# Minibinder variants against isopentenyl-diphosphate Delta-isomerase

The target is isopentenyl-diphosphate Delta-isomerase from Pseudomonadota.

Target sequence: MSELIPAWVGDRLAPVDKLEVHLKGLRHKAVSVFVMDGENVLIQRRSEEKYHSPGLWANTCCTHPGWTERPEECAVRRLREELGITGLYPAHADRLEYRADVGGGMIEHEVVDIYLAYAKPHMRITPDPREVAEVRWIGLYDLAAEAGRHPERFSKWLNIYLSSHLDRIFGSILRG

Starting binder: NYPDEMRKLLRLMQEHLDDLKRRRREAKRAGGRGGKREARRLQRRIRALQAKMARIRQLLREAQ

Predicted structure:
Amino acid sequence: MSELIPAWVGDRLAPVDKLEVHLKGLRHKAVSVFVMDGENVLIQRRSEEKYHSPGLWANTCCTHPGWTERPEECAVRRLREELGITGLYPAHADRLEYRADVGGGMIEHEVVDIYLAYAKPHMRITPDPREVAEVRWIGLYDLAAEAGRHPERFSKWLNIYLSSHLDRIFGSILRG
Amino acid sequence: NYPDEMRKLLRLMQEHLDDLKRRRREAKRAGGRGGKREARRLQRRIRALQAKMARIRQLLREAQ
Repeated sequence: MSELIPAWVGDRLAPVDKLEVHLKGLRHKAVSVFVMDGENVLIQRRSEEKYHSPGLWANTCCTHPGWTERPEECAVRRLREELGITGLYPAHADRLEYRADVGGGMIEHEVVDIYLAYAKPHMRITPDPREVAEVRWIGLYDLAAEAGRHPERFSKWLNIYLSSHLDRIFGSILRG
Repeated sequence: NYPDEMRKLLRLMQEHLDDLKRRRREAKRAGGRGGKREARRLQRRIRALQAKMARIRQLLREAQ
């Protein structure tokens, strides 16, 4: 089944097949979510079955909205689908653009809307093993240090967020 | 590279530490039960951040 996502063809946003987008390195919309508990963040290790970045640690959710899907709706839907997480209210924290070679002949060129969502007491996490191998809570400063020390263990986009945009995304939490 | 990334992180943490210390001074100046409570909360955050910075500095020393 073709999955169509919003990608730029020239100056116009159009629905384009997800695989084609990544093989051609087309600029496209994306959604990243960080689920927070204080200064701790929930990270996931990607399933070994993923087409790119298998087995690497990434932020809570990394996904693409459907063609007509609002980014905040996408954030809520994917938290449920990938991790069984419901009842959170993701808040928009930042928008940024990056381009990275993610292996397997694929390029991520994303204009990504970044959301923060705050964990609730008794929140259940039920990872979908087809997408997520495991999850881990880790403090933001500790994560940034670990990713800087062992960048090969983390997805390209998470490394970019932590090395260049940590204060932009998390500053209100880290300064709060 | 790792040393450059750690130095960048330490600079950011220092900025956050300076802000916490300034806010603790303001809370102490404000006084009362509220000011004392806030100053104690900020002091705990300051100590935690200093400990993390010290660990990162040690890792950086070991890498050189």

All structures and effects on binding here are computed predictions, not measurements.

## Around the target's Y141 and C-terminus

With R45S in place, predicted binding is weaker than for the starting design, which stays the incumbent, or best design so far. From binder helix 2, R45 forms a salt bridge with target E39, hydrogen bonds to the backbone of target L174 and G176, and rests against G176. Serine, short and uncharged, keeps none of this.

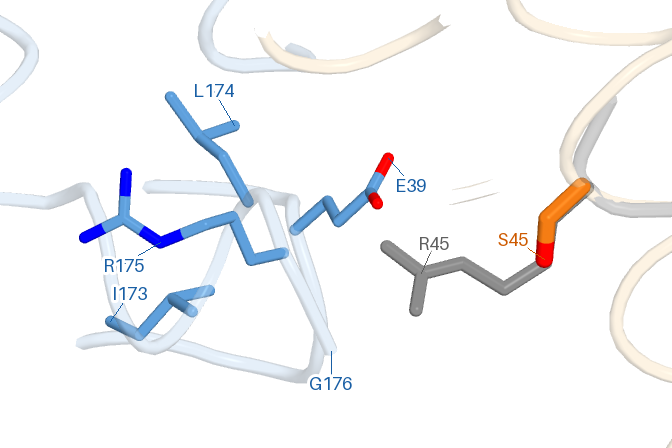
R45S near target E39 and I173 to G176, with the old side chain gray, the new one orange and target residues blue. Only one of the repeated predictions is pictured each time, with dashes for its possible hydrogen bonds; the text counts only contacts that most of the models share.

For L49V, the computed call is strongly unfavorable. L49, also on binder helix 2, lies against the ring of target Y141. The mutant cannot be placed reliably on the target, so there are no new contacts to read. One possibility is that valine, a carbon shorter and less suited to helices, supports that ring poorly.

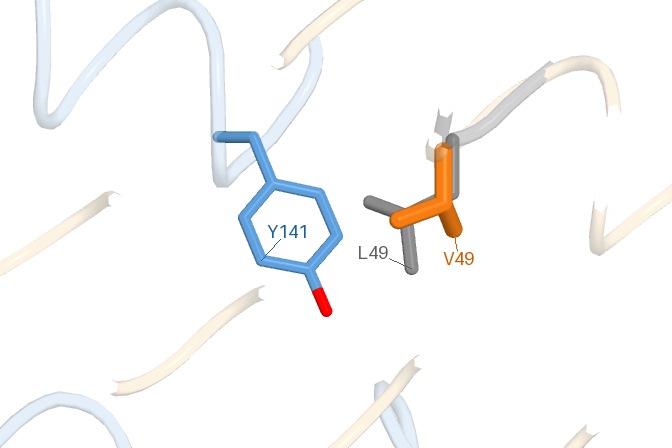
L49V beside target Y141, with the mutant laid onto the earlier design's pose.

L20F is predicted to outperform the incumbent by a wide margin and is carried forward. On binder helix 1, L20 has no lasting contact, whereas F20 lies against target R175. A flat aromatic ring suits arginine's long chain and planar charged head, which plausibly explains the gain. Binder E5 and K8 also gain hydrogen bonds to target S163, while binder R23 loses its bond to the target's G176 backbone.

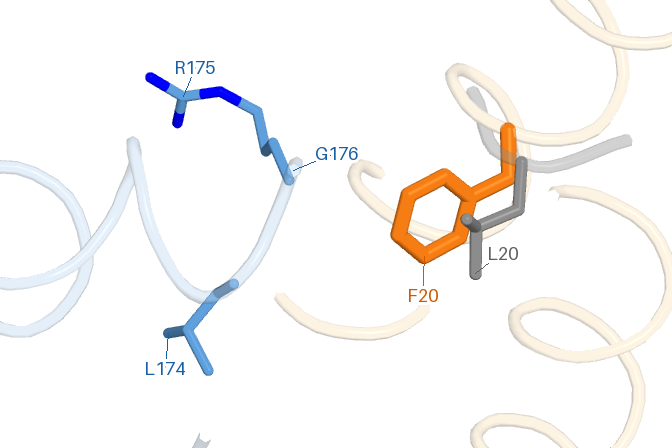
L20F with target L174, R175 and G176.

The K8H/M13F mutant may well bind far less tightly than the incumbent, going by the prediction. On binder helix 1, K8 hydrogen bonds to both the backbone and side chain of target S163, and M13 leans on target Y141. No trustworthy pose emerges for the mutant. Histidine may lack lysine's reach, or a rigid phenylalanine may crowd Y141, but the two effects cannot be separated.

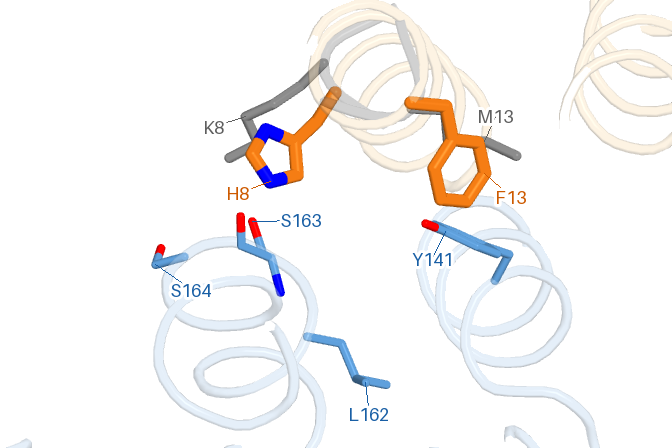
K8H/M13F laid onto the earlier design's pose, near target Y141 and L162 to S164.

Y2S/K8V/R41V/L49V has a strongly unfavorable predicted effect on binding. Binder Y2 covers target G148 and R149, and S2 hydrogen bonds to their backbone instead. Valine's side chain cannot replace the hydrogen bonds from binder K8 to target S163 or from binder R41 to target G176, and binder V49 only grazes target Y141. L49V is a natural suspect, having fared badly alone, though the others may add to the loss.

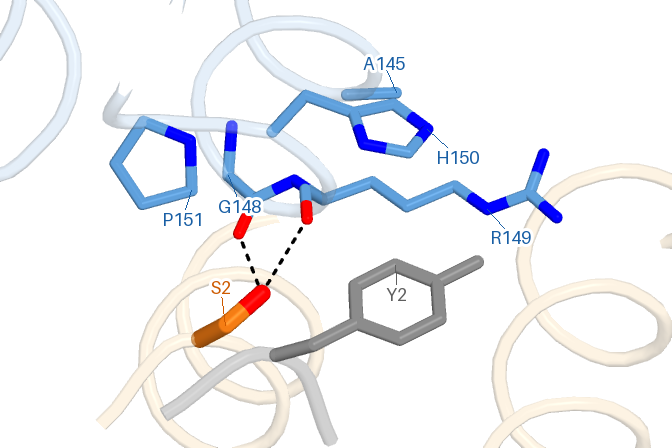
Y2S near target A145, G148 and R149.

The binder with F20Y/R45K is a weaker predicted hit than the incumbent. Its Y20 stays against target R175 and adds a hydrogen bond to the target's L174 backbone. Its K45 keeps the salt bridge with target E39 but drops arginine's bonds to the L174 and G176 backbone. Binder E5 and K8 each lose a bond to target S163 too. The lost hydrogen bonds may outweigh the new one, but neither change is tested alone.

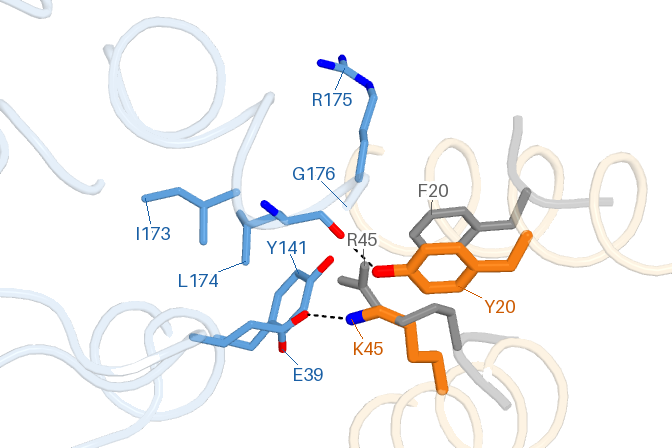
F20Y/R45K with target E39, Y141 and I173 to G176.

## Along binder helix 1

With N1S in place, predicted binding is about the same as for the incumbent, which stays. Position 1 sits in a loop at the binder's tip, where neither asparagine nor serine holds on to the target.

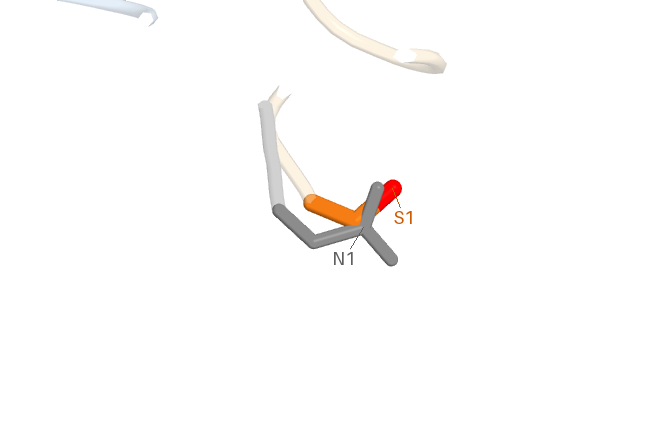
N1S, with no target residue close enough to draw.

For N1S/M6L, the computed call is favorable, and both changes are carried forward. On binder helix 1, M6 touches target A145 and G148, while L6 settles on A145 only. Since N1S alone is neutral, M6L probably makes the difference, perhaps because the less flexible leucine suits a small nonpolar patch. Other contacts shift as well: binder L9 gains target Y141 as binder H16 stops packing against it, binder I56 leaves target A145, and binder K52 moves its salt bridge from target D142 to E39.

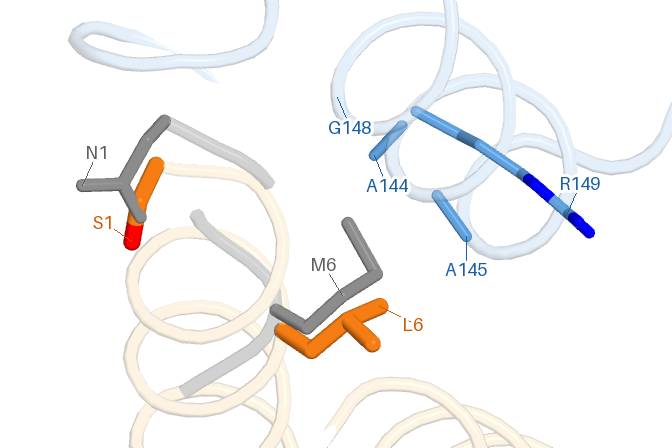
N1S/M6L with target A144, A145, G148 and R149.

E5Q/F20D/R23Q/R41E is predicted to underperform the incumbent badly. Binder D20 hydrogen bonds to the target's G176 backbone but gives up the ring that lay on target R175. Binder R23 and R41 bond to the backbone at that same end of the target, whereas Q23 hardly reaches it and E41 does not engage. Binder Q5 loses the bond to target S163. Swapping two arginines out and two acids in may also suit the target's terminal carboxylate poorly, though no single change can be blamed.

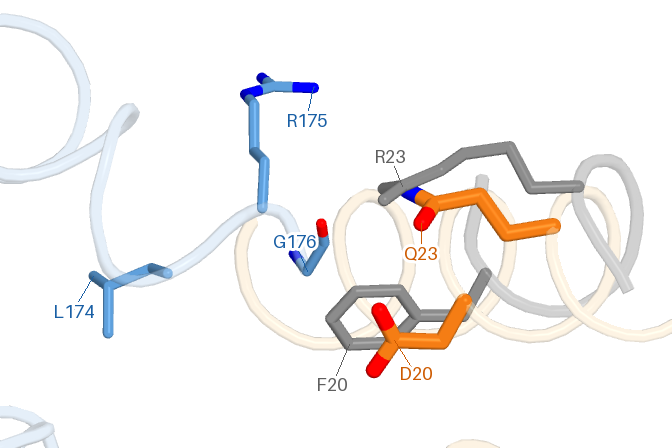
F20D and R23Q near target L174, R175 and G176.

The Y2F/E5D/L9M/D19E mutant may well bind less tightly than the incumbent, as modelled. Binder F2 keeps target G148 and R149 and adds A145, and binder M9 covers target Y141, A144 and A145 as leucine does. Binder position 19 goes from a faint touch on target R175 to nothing steady. The clearest losses are at target S163, where the shorter binder D5 no longer bonds and binder K8 also drops a bond. That may explain the result, despite a new salt bridge from binder R55 to target D142.

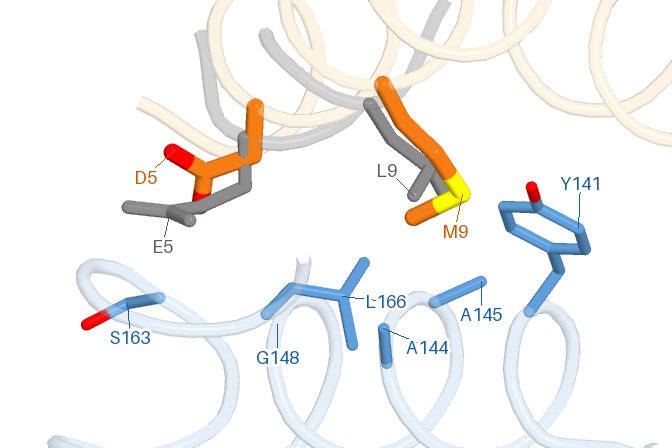
E5D and L9M with target Y141, A144, A145, G148 and S163.

## The target's Y141, D142 and D167

With H16Y/R45K/R55E/L59M in place, predicted binding is stronger than for the incumbent, and all four changes are carried forward. In mid-helix 1, binder H16 hydrogen bonds to target Y141 and D167 and touches L174 and R175. Y16 keeps the D167 bond and packs against all of these residues, so its larger ring plausibly fills the site better.

The helix 2 changes look less helpful. Binder K45 touches target G176 without arginine's salt bridge or hydrogen bonds, binder E55 puts a negative charge near target D142, and binder M59 only brushes target A145, as leucine does. Meanwhile binder R23 regains its bond to target G176, and binder K52 returns from target E39 to D142. H16Y is an appealing explanation, but no mutant isolates it.

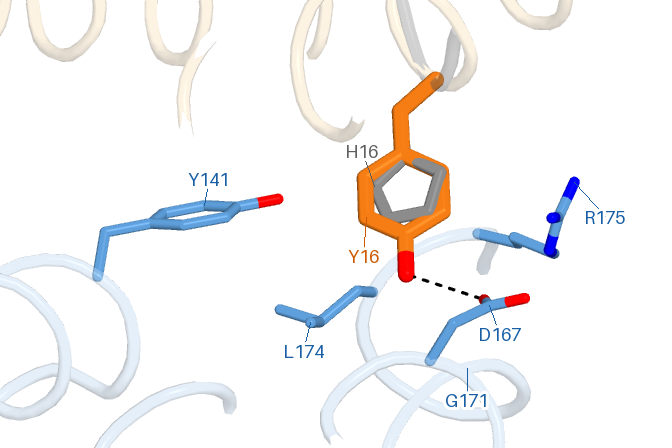
H16Y among target Y141, D167, G171, L174 and R175.

For E5Q/K8E/L12V/K52Y, the computed call is unfavorable. Binder Q5 and E8 lose the hydrogen bonds to target S163, and the smaller binder V12 keeps target D167 but lets go of L166. Binder Y52 spreads over target Y141, A144 and A145 at the cost of lysine's salt bridge with D142. Binder Y2 and L6 also lose their packing. Together this suggests that the start of helix 1 loosens, and that gains such as a salt bridge from binder E55 to target R149 do not compensate.

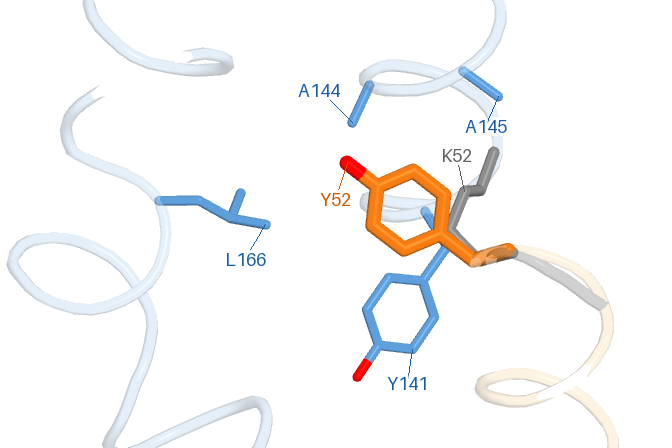
K52Y near target Y141, A144, A145 and L166, with the old binder laid onto the new pose.

## The edge at target G148 and the binder's outer surface

Y2F/D4E/E5H/K28R is predicted to match the incumbent and is not kept. Binder F2 covers target G148 and R149 just as tyrosine does, so the hydroxyl seems dispensable. Binder H5 trades glutamate's bond to target S163 for one to the A144 backbone, while touching G148 and S163. Binder positions 4 and 28 stay clear of the target, and the gains and losses elsewhere appear to balance.

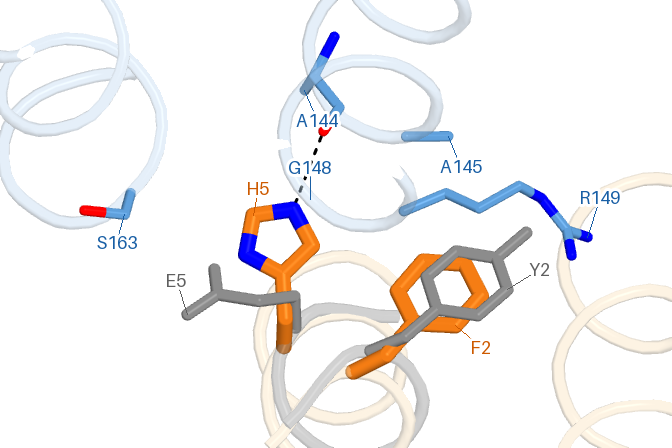
Y2F and E5H with target A144, A145, G148, R149 and S163.

The K21Q/Q43L mutant is expected to bind about as tightly as the incumbent, which stays. These binder positions, one on each helix, have no stable contact with the target before or after, which probably explains why their chemistry matters little.

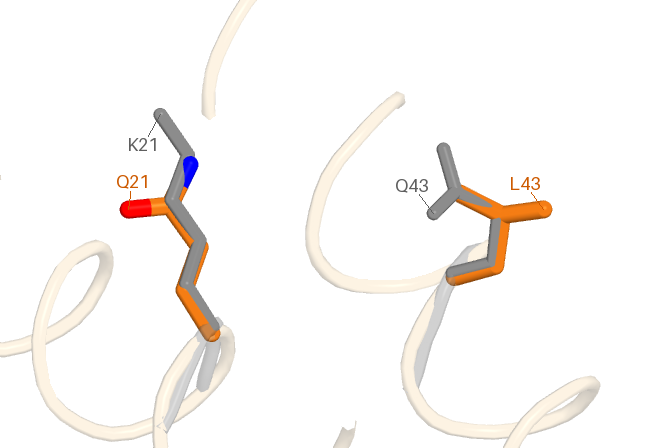
K21Q/Q43L, with no target residue near enough to show.

## From the target's C-terminal end across to G148

The binder with R23L is a comparable predicted hit, and the incumbent is unchanged. On binder helix 1, R23 hydrogen bonds to the backbone of target R175 and G176, and leucine makes no lasting contact. The contacts do not explain why this costs so little, though bonds to an exposed chain end may be worth little more than bonds to water.

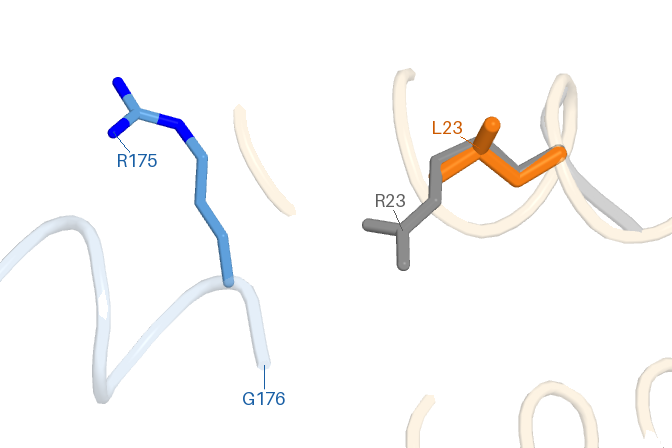
R23L beside target R175 and G176.

With Y16P in place, predicted binding is weaker than for the incumbent. Binder Y16 packs against target Y141, D167, L174 and R175 and hydrogen bonds to D167, while proline retains only the R175 contact. Proline also lacks the backbone NH that a helix uses, so strain in helix 1 may add to the loss of the ring.

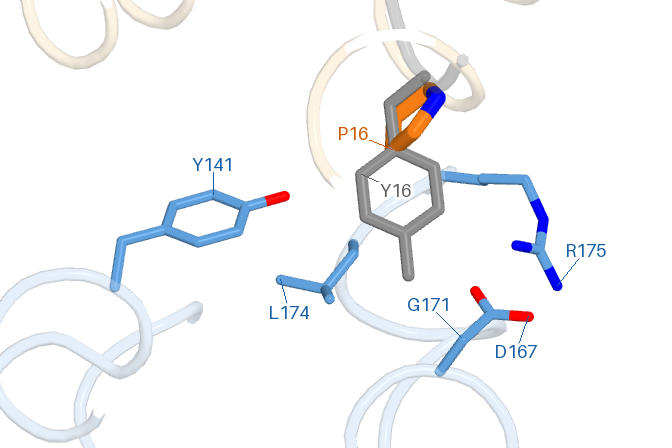
Y16P among target Y141, D167, G171, L174 and R175.

For R41A, the computed call is neutral, and the change is not kept. Alanine removes the hydrogen bond from binder R41, on helix 2, to the target's G176 backbone, and binder K45 slips off G176 as well. As with binder R23, this link to the chain end seems expendable on its own.

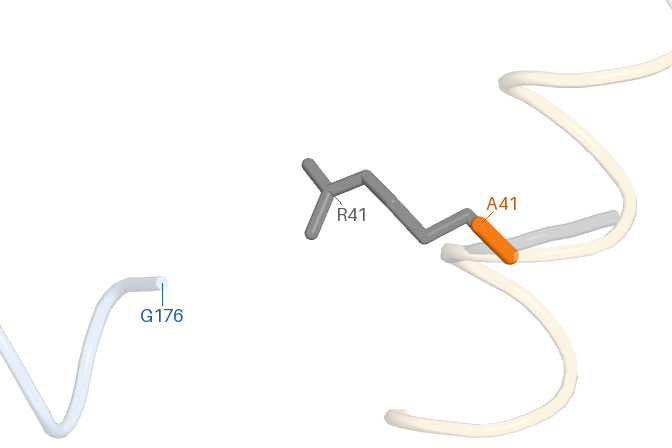
R41A beside target G176.

Y2T is predicted to match the incumbent, which stays. In place of a ring lying over target G148 and R149, binder T2 hydrogen bonds to the G148 backbone and still touches R149. Among other shifts, binder L6 picks up target R149 and binder L9 trades target Y141 for A145. A small polar residue can apparently serve this edge about as well as an aromatic one.

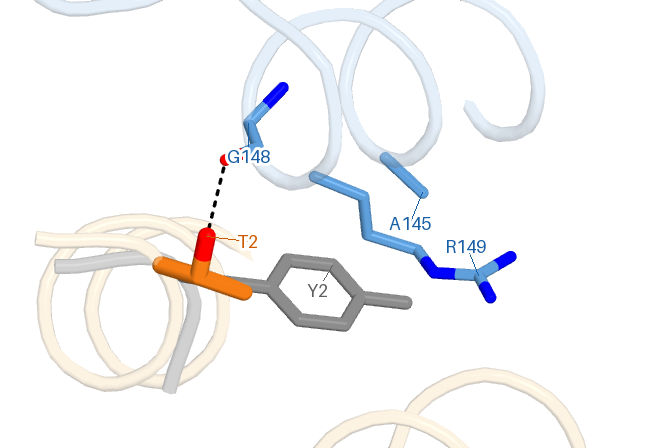
Y2T with target A145, G148 and R149.

## The interface as a whole

The best design is the starting binder plus N1S/M6L/H16Y/L20F/R45K/R55E/L59M. It is predicted to bind far better than the start, and its interface is modelled with confidence.

Final binder: SYPDELRKLLRLMQEYLDDFKRRRREAKRAGGRGGKREARRLQRKIRALQAKMAEIRQMLREAQ

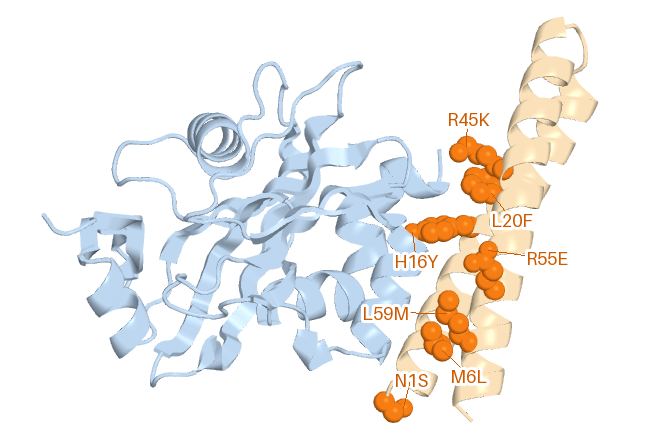
The final complex, with the target pale blue, the binder pale orange and side chains that differ from the start as orange spheres.

The predictions favor an aromatic ring at binder position 20 against target R175, with phenylalanine giving the clearest single gain, and leucine at binder position 49 against target Y141. They also favor leucine at binder position 6 on target A145 and, on less direct evidence, tyrosine at binder position 16 between target Y141, D167, L174 and R175.

Around these, the better-ranked binders keep nonpolar L9, L12 and M13, hydrogen bonds from E5 and K8 to target S163, and a positive K52 near target acids, although those positions are only varied in groups. Binder position 45 appears to prefer a long, positive side chain: arginine beats serine, and lysine appears in both a winning and a losing set. Binder positions 1, 2, 4, 21, 28 and 43 tolerate changes, and either R23 or R41 can go individually.

The predictions argue against shortening binder L49 to valine, cutting position 45 to serine or putting proline at 16. They also disfavor combinations that strip the bonds to target S163 from both binder E5 and K8, or that replace the ring and positive charges facing the target's C-terminus with acidic and neutral polar side chains.